Mutating a minibinder against a cytidine deaminase

The target was a cytidine deaminase from Alphaproteobacteria, or possibly one domain of it. Its binding site combined loops and short stretches of helix, offering aromatic rings, prolines, exposed backbone and a few charged groups.

Target sequence: MSRFDELFAAAAAARANAYDKYSGFAVGAAVLGKDGKIYAGCNVENASFPEGWCAETTALGKMICSGEREVAEVLVMADAALCTPCGGCRQRLAEFASDDVVVHICDLSGLRKNYTIGELLPARFVLEAGESASA

Starting sequence of the 86-residue minibinder: SKVEEFLDFMRQDIAFFLRFIRNAGLPESTAEYNLREFKRMKEYDFELFRAQASEREVREAEREVREIMREFEREFREIIRELERQ

The binder faced the site with its first and second helices and the loop between them. All structures and outcomes here were computed, and none was measured experimentally. Each trial mutated the incumbent, meaning the best design so far, and was compared with it. Target residues are marked as such; all others belong to the binder.

Trial 1. Leu26→Ile/Asp45→Tyr was predicted to impair binding severely. Leu26, in the loop, had rested on target Tyr22, while Asp45, in the second helix, had only grazed target Gly87, Arg90 and Ala123. The variant could not be placed reliably on the target. A tyrosine may have been too bulky there, but the loop change could also have been responsible.

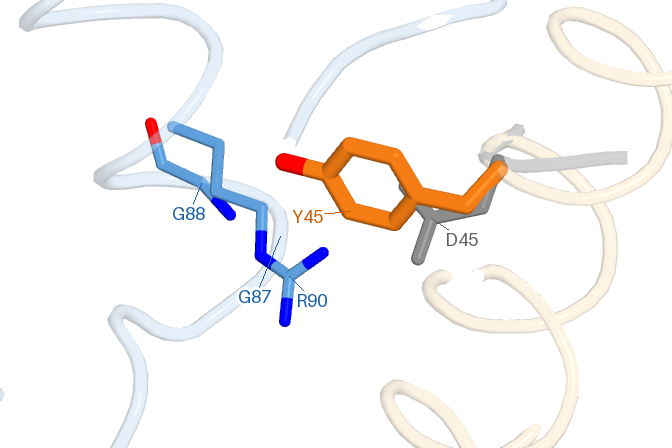
Asp45→Tyr near target Gly87, Gly88 and Arg90, with the old side chain gray, the new one orange and target residues blue. In every panel, a dashed line is a polar contact in that particular model; the text counts only contacts that most of the models share.

Trial 2. Glu37→Arg gave a much lower predicted affinity. Like the glutamate, this second-helix arginine lay against target Pro50, and it added a salt bridge to target Glu51. However, Tyr33 lost its hydrogen bond to target Ser48, Arg19 its bond to the backbone of target Gly24, and Asn34 its packing on target Phe49. These losses apparently outweighed the new charge pair.

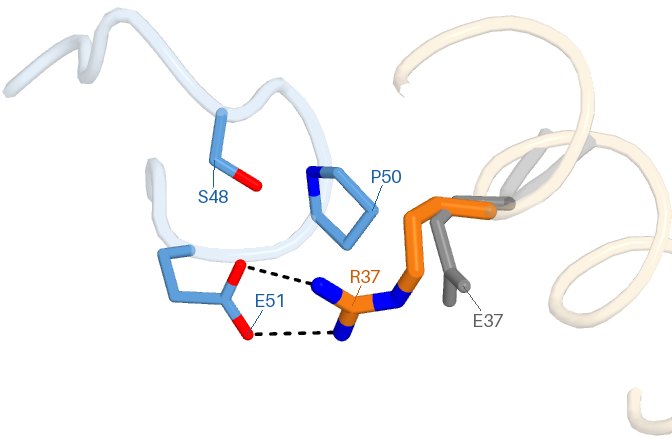
Glu37→Arg with target Ser48, Pro50 and Glu51.

Trial 3. Asp45→Glu/Phe49→Trp left predicted affinity essentially unchanged. The longer acid settled against target Gly87, and the tryptophan, also in the second helix, covered target Ala123 as the phenylalanine had. Both conservative changes seemed tolerated, but the starting design remained the incumbent.

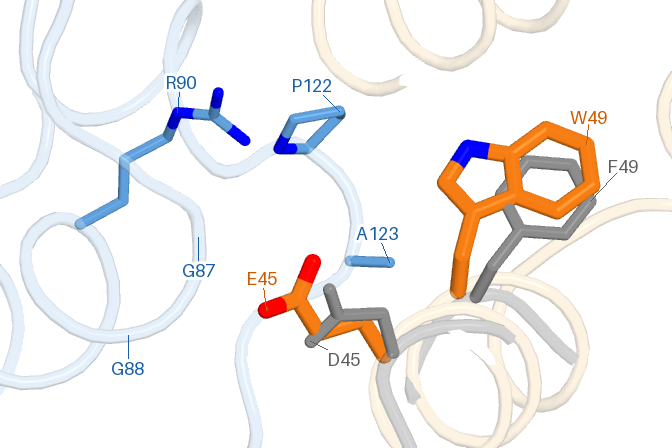
Asp45→Glu/Phe49→Trp with target Gly87, Gly88, Arg90, Pro122 and Ala123.

Trial 4. With Phe38→Leu/Phe49→Asp, predicted affinity fell sharply. These second-helix rings had contacted target Phe49 and target Ala123, respectively, and no dependable complex emerged without them. Putting a charge against a nonpolar alanine was a plausible cause, although neither mutation was tested alone.

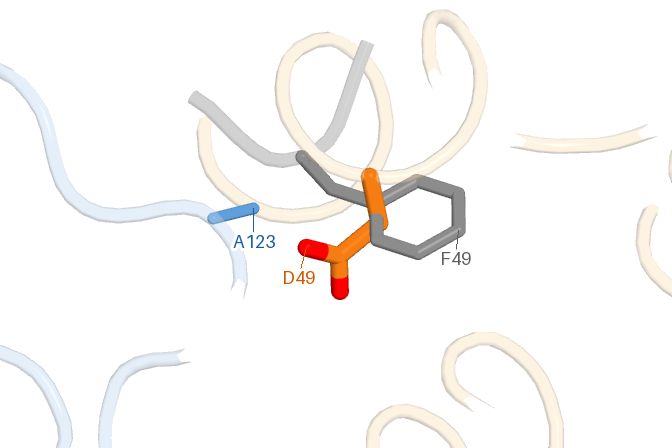
Phe49→Asp beside target Ala123.

Trial 5. Phe9→Val/Tyr44→Gln was predicted to improve binding and became the incumbent. In the first helix, Phe9 had touched target Thr84, Arg90, Leu120 and Pro122; valine kept only the Arg90 contact. Tyr44, in the second helix, had brushed target Phe125, whereas glutamine made no persistent contact. Leu48 left target Ala123, but Glu5 gained a salt bridge to target Arg90. The smaller valine may have made room for that pairing, though the credit could not be divided between the mutations.

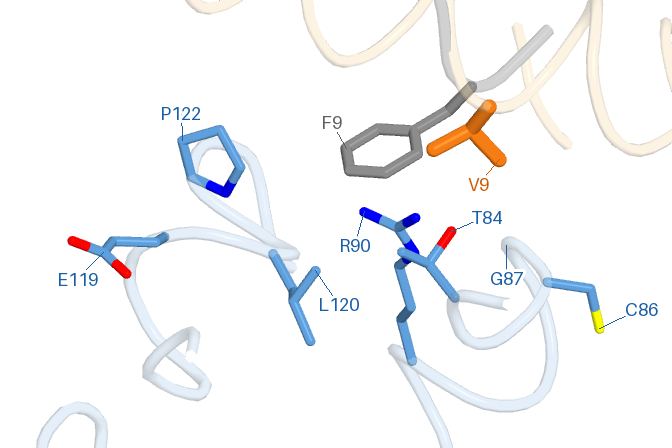
Phe9→Val with target Thr84, Cys86, Arg90, Leu120 and Pro122.

Trial 6. Glu5→Tyr lowered predicted affinity. The ring preserved this first-helix position's packing on target Pro122 but could not form the salt bridge to target Arg90, and Leu48 came away from target Phe125. This suggested that the negative charge mattered.

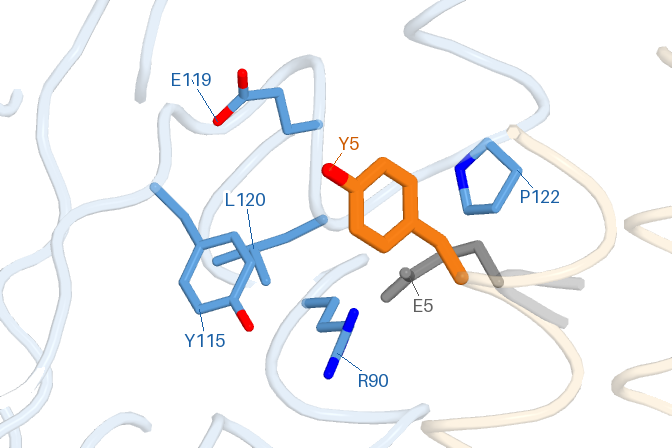
Glu5→Tyr with target Arg90, Glu119 and Pro122.

Trial 7. Asn34→Glu/Glu37→Leu/Phe38→Tyr was predicted to impair binding greatly. In the second helix, Asn34 had hydrogen-bonded to the backbone of target Ala47 and Phe49, Glu37 had leaned on target Pro50, and Phe38 had met the ring of target Phe49. The variant had no convincing binding mode. Glutamate cannot donate hydrogen bonds as an amide does, which offered one possible explanation among the simultaneous changes.

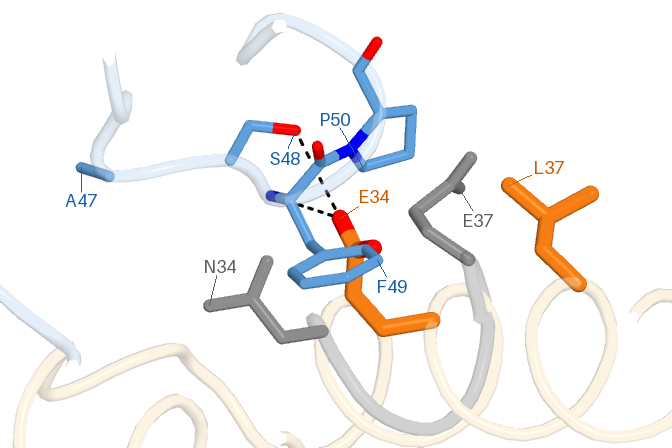
Asn34→Glu/Glu37→Leu with target Ala47, Ser48, Phe49 and Pro50.

Trial 8. Phe16→Tyr raised predicted affinity and was carried forward. The first-helix ring still nestled among target Ser23, Phe25 and Phe49, and its new hydroxyl hydrogen-bonded to target Glu45. The gain probably came from supplying a partner for that carboxylate without sacrificing aromatic packing.

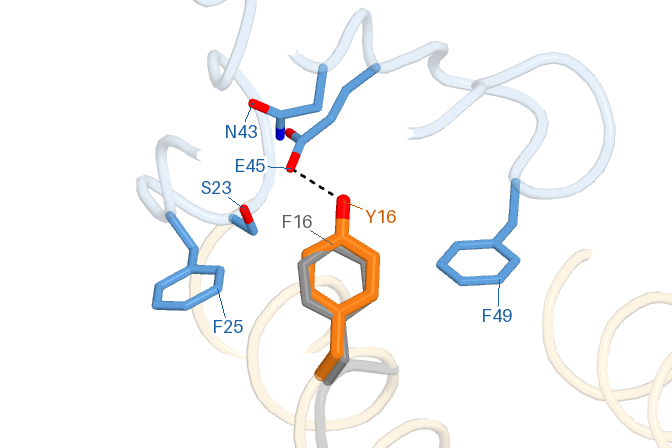
Phe16→Tyr with target Ser23, Phe25, Glu45 and Phe49.

Trial 9. Tyr33→Leu brought a large drop in predicted affinity. From the second helix, tyrosine had both packed against and hydrogen-bonded to target Ser48. Leucine, shorter and lacking a hydroxyl, made no lasting contact with the target. Reach, polarity or both appeared to be important here.

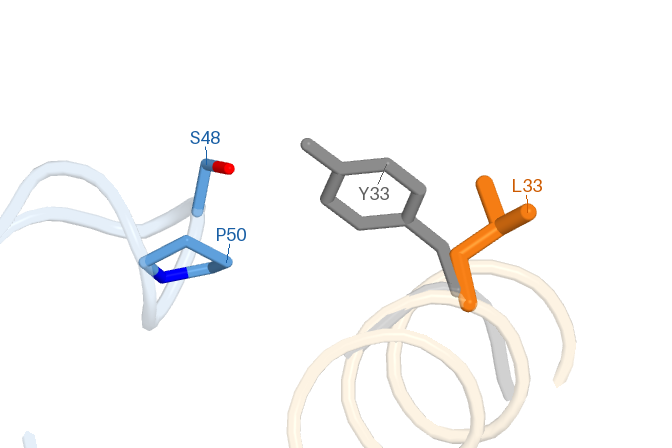
Tyr33→Leu with target Ser48 and Pro50.

Trial 10. Asn34→Phe was predicted to impair binding heavily, and the complex could no longer be modelled with confidence. A phenyl ring could not reproduce the amide's hydrogen bonds to the backbone of target Ala47 and Phe49, and it may also have crowded them. Changing this position alone was enough to unsettle the interface.

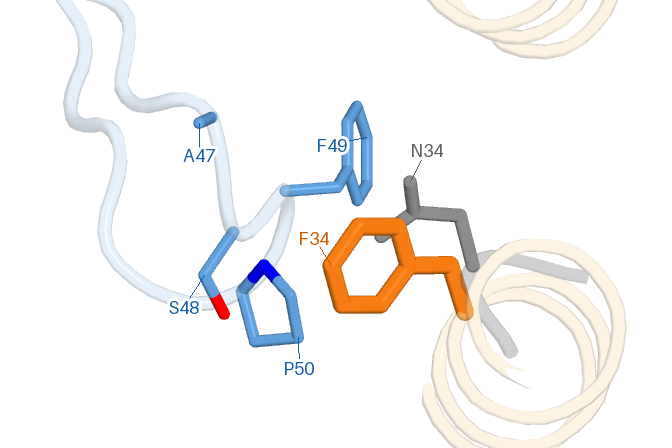
Asn34→Phe with target Ala47, Ser48, Phe49 and Pro50.

Trial 11. Gln12→Met/Ala24→Gly/Asp45→Glu gave a higher predicted affinity, and the incumbent took on all three mutations. In the first helix, methionine gave up glutamine's hydrogen bonds to target Thr84 but packed against both that residue and target Cys86. Gly24, at the end of that helix, lost alanine's packing on target Tyr22 while keeping the backbone hydrogen bond to it. Glu45 just reached target Gly87 and Gly88, where aspartate had held no stable contact. Nearby, Leu26 gained target Ala47 and Asn23 lost its packing on target Ser23. Added nonpolar contact may have helped, but no mutation was isolated.

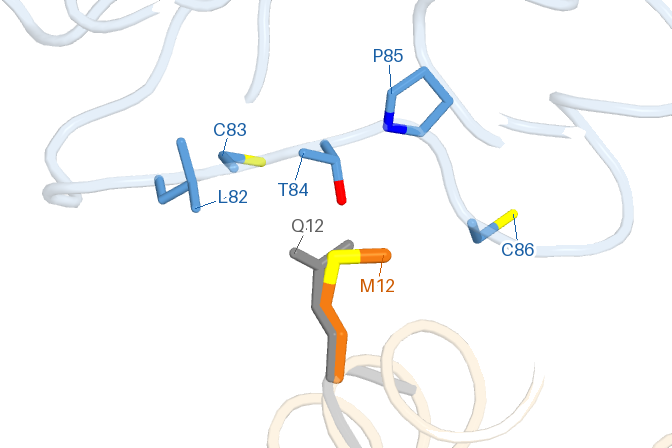
Gln12→Met with target Leu82, Thr84, Pro85 and Cys86.

Trial 12. Predicted affinity was far lower with Thr30→Tyr/Phe38→Tyr. Thr30, in the second helix, had skimmed target Ala47, and its replacement found no regular partner. Tyr38 still lay against target Phe49. Phe20 picked up target Asn46, while Met12 lost target Cys86. These modest shifts did not explain so large a decline.

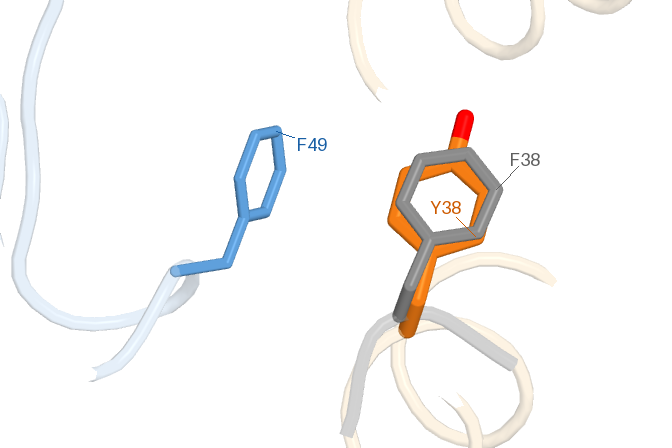
Phe38→Tyr beside target Phe49.

Trial 13. Phe20→Ser/Gln52→Ile was predicted to impair binding markedly. The first-helix serine still touched target Tyr22 and Phe49, but exchanged target Glu45 for target Ser23. In the second helix, isoleucine retained target Ala123 and lost target Arg124 and Phe125. Ile21 and Leu26 moved onto target Phe49 as Tyr16 and Phe38 left it, and Met12 lost target Cys86. Removing the ring probably disturbed the aromatic cluster, though the change at position 52 may have contributed.

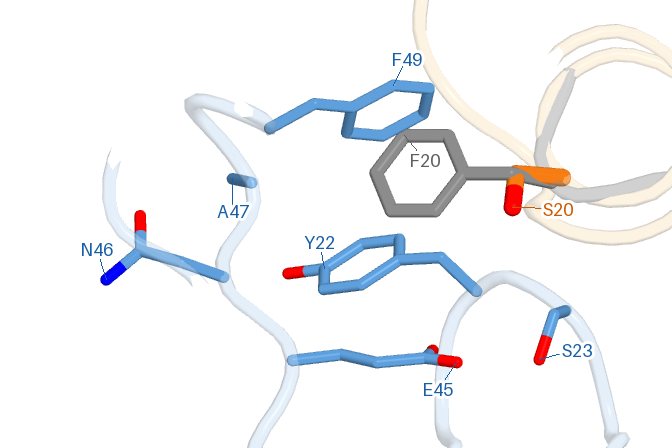
Phe20→Ser with target Tyr22, Ser23, Glu45 and Phe49.

Trial 14. Glu5→Tyr, now made on the newer incumbent, again reduced predicted affinity. The ring spread across target Tyr115, Glu119 and Pro122, but the salt bridge to target Arg90 was gone. Met12 shifted from target Cys86 to target Leu82, Asn23 regained packing on target Ser23, and Gln52 lost target Phe125. Broader packing did not seem to replace the charge pair.

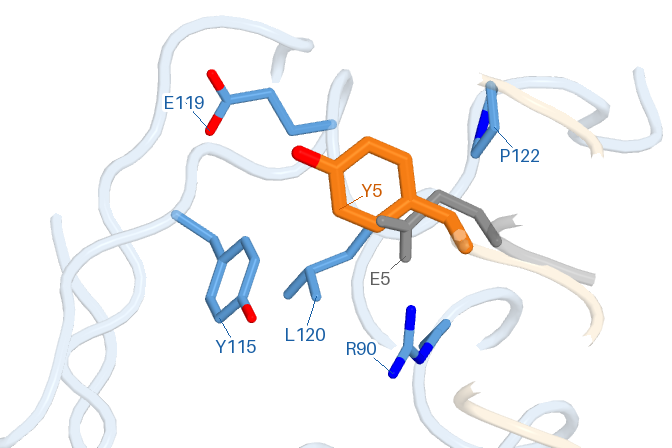
Glu5→Tyr with target Arg90, Tyr115, Glu119 and Pro122.

Trial 15. Tyr16→Trp/Arg19→Met/Glu45→Leu cut predicted affinity steeply, leaving no trustworthy model of the complex. The mutations removed the hydroxyl that bonded to target Glu45, the first-helix guanidinium that bonded to the backbone of target Ser23 and Gly24, and an acid near target Gly87 and Gly88. Lost hydrogen bonds were a likely cause, but could not be separated from tryptophan's extra bulk or the leucine's effect.

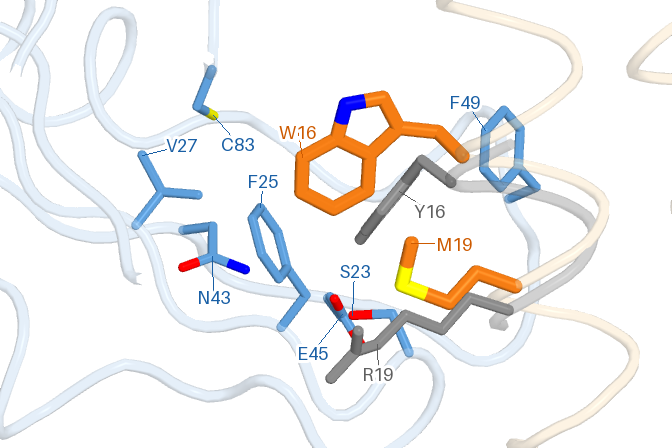
Tyr16→Trp/Arg19→Met with target Ser23, Phe25, Glu45 and Phe49.

Trial 16. Glu5→His/Phe38→Leu was predicted to impair binding. Histidine stayed on target Pro122 and hydrogen-bonded to the backbone of target Glu119, but formed no salt bridge with target Arg90. Leu38 maintained contact with target Phe49, and Met12 lost target Cys86. The result fitted a preference for an acid at position 5, although the leucine's share was unknown.

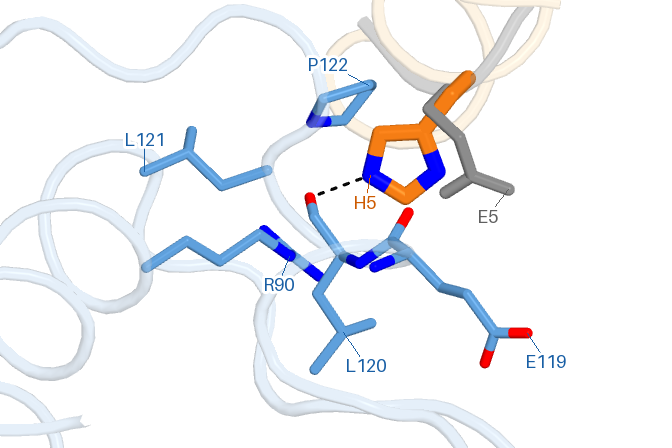
Glu5→His with target Arg90, Glu119 and Pro122.

Trial 17. Lys2→Phe/Val9→Trp/Asn34→Leu resulted in a much lower predicted affinity, with the binder's placement uncertain. In the first helix, Lys2 had lain against target Pro122, and Val9 against target Cys86 and Arg90. Leucine resembles asparagine in size but could not hydrogen-bond to the backbone of target Ala47 and Phe49. That fitted the earlier trials at position 34, though either new ring could also have interfered.

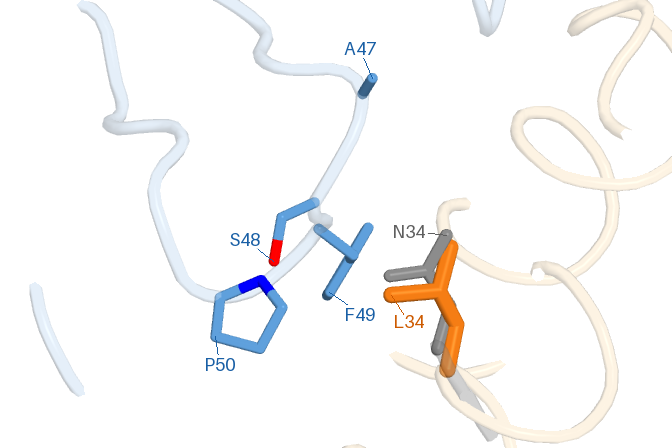
Asn34→Leu with target Ala47, Ser48, Phe49 and Pro50.

Trial 18. Glu37→Trp was predicted to impair binding substantially. The indole still packed on target Pro50, yet farther away Glu5 lost target Pro122 and Gln52 lost target Arg124 and Phe125. As with arginine, a larger side chain here coincided with losses elsewhere, perhaps because it shifted the whole binder.

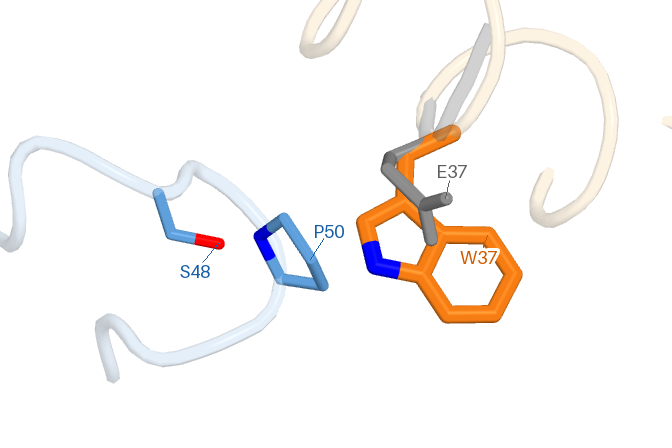
Glu37→Trp with target Ser48 and Pro50.

Trial 19. Phe17→Leu/Leu48→Ile sent predicted affinity far below the incumbent's. Phe17, in the first helix, had packed against target Phe49, and Leu48, in the second, against target Phe125. Although both replacements were hydrophobic, no credible bound arrangement remained. Side-chain shape seemed to matter at one or both positions.

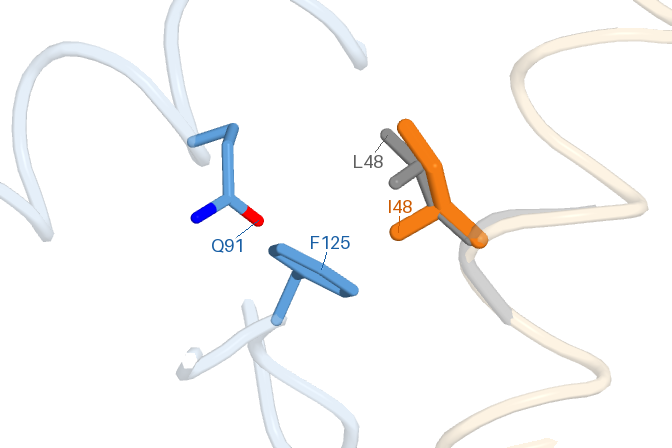
Leu48→Ile, laid onto the earlier design's pose, with target Gln91 and Phe125.

The best design overall came from trial 11 and carried Phe9→Val/Gln12→Met/Phe16→Tyr/Ala24→Gly/Tyr44→Gln/Asp45→Glu. Its predicted affinity was far higher than the starting design's, and its interface was modelled with confidence.

Final sequence: SKVEEFLDVMRMDIAYFLRFIRNGGLPESTAEYNLREFKRMKEQEFELFRAQASEREVREAEREVREIMREFEREFREIIRELERQ

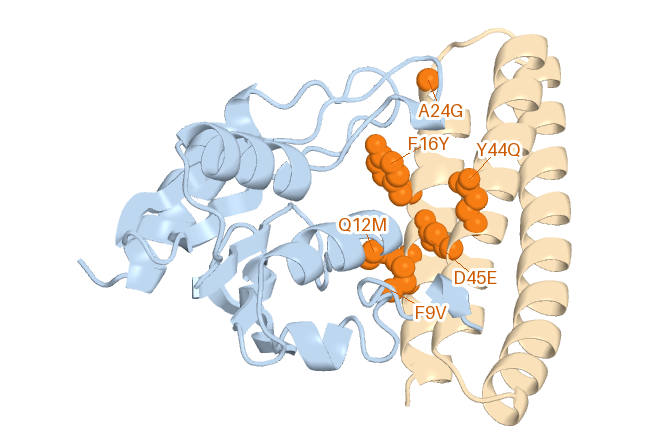
The whole final complex, with the target pale blue, the binder pale orange and side chains that differ from the start as orange spheres.

The predictions favored a nonpolar cluster around target Phe49, formed by Tyr16, Phe17, Phe20, Phe38 and Met41, with precisely placed polar groups beside it. Single mutations gave the clearest support to tyrosine at 16 for target Glu45, tyrosine at 33 for target Ser48, asparagine at 34 for the backbone of target Ala47 and Phe49, and glutamate at 5 for target Arg90. With evidence only from combined mutations, they also favored a small valine at 9 and methionine at 12 near target Cys86, and arginine at 19 for the backbone of target Ser23 and Gly24. Leu48, Gln52 and an aromatic residue at 49 covered the target stretch from Ala123 to Phe125.

The predictions argued against enlarging Glu37, removing the charge at 5, stripping rings from the cluster, or replacing the hydrogen-bonding side chains at 33 and 34 with hydrophobic ones. A new contact tended to be favored only when the interactions around it survived.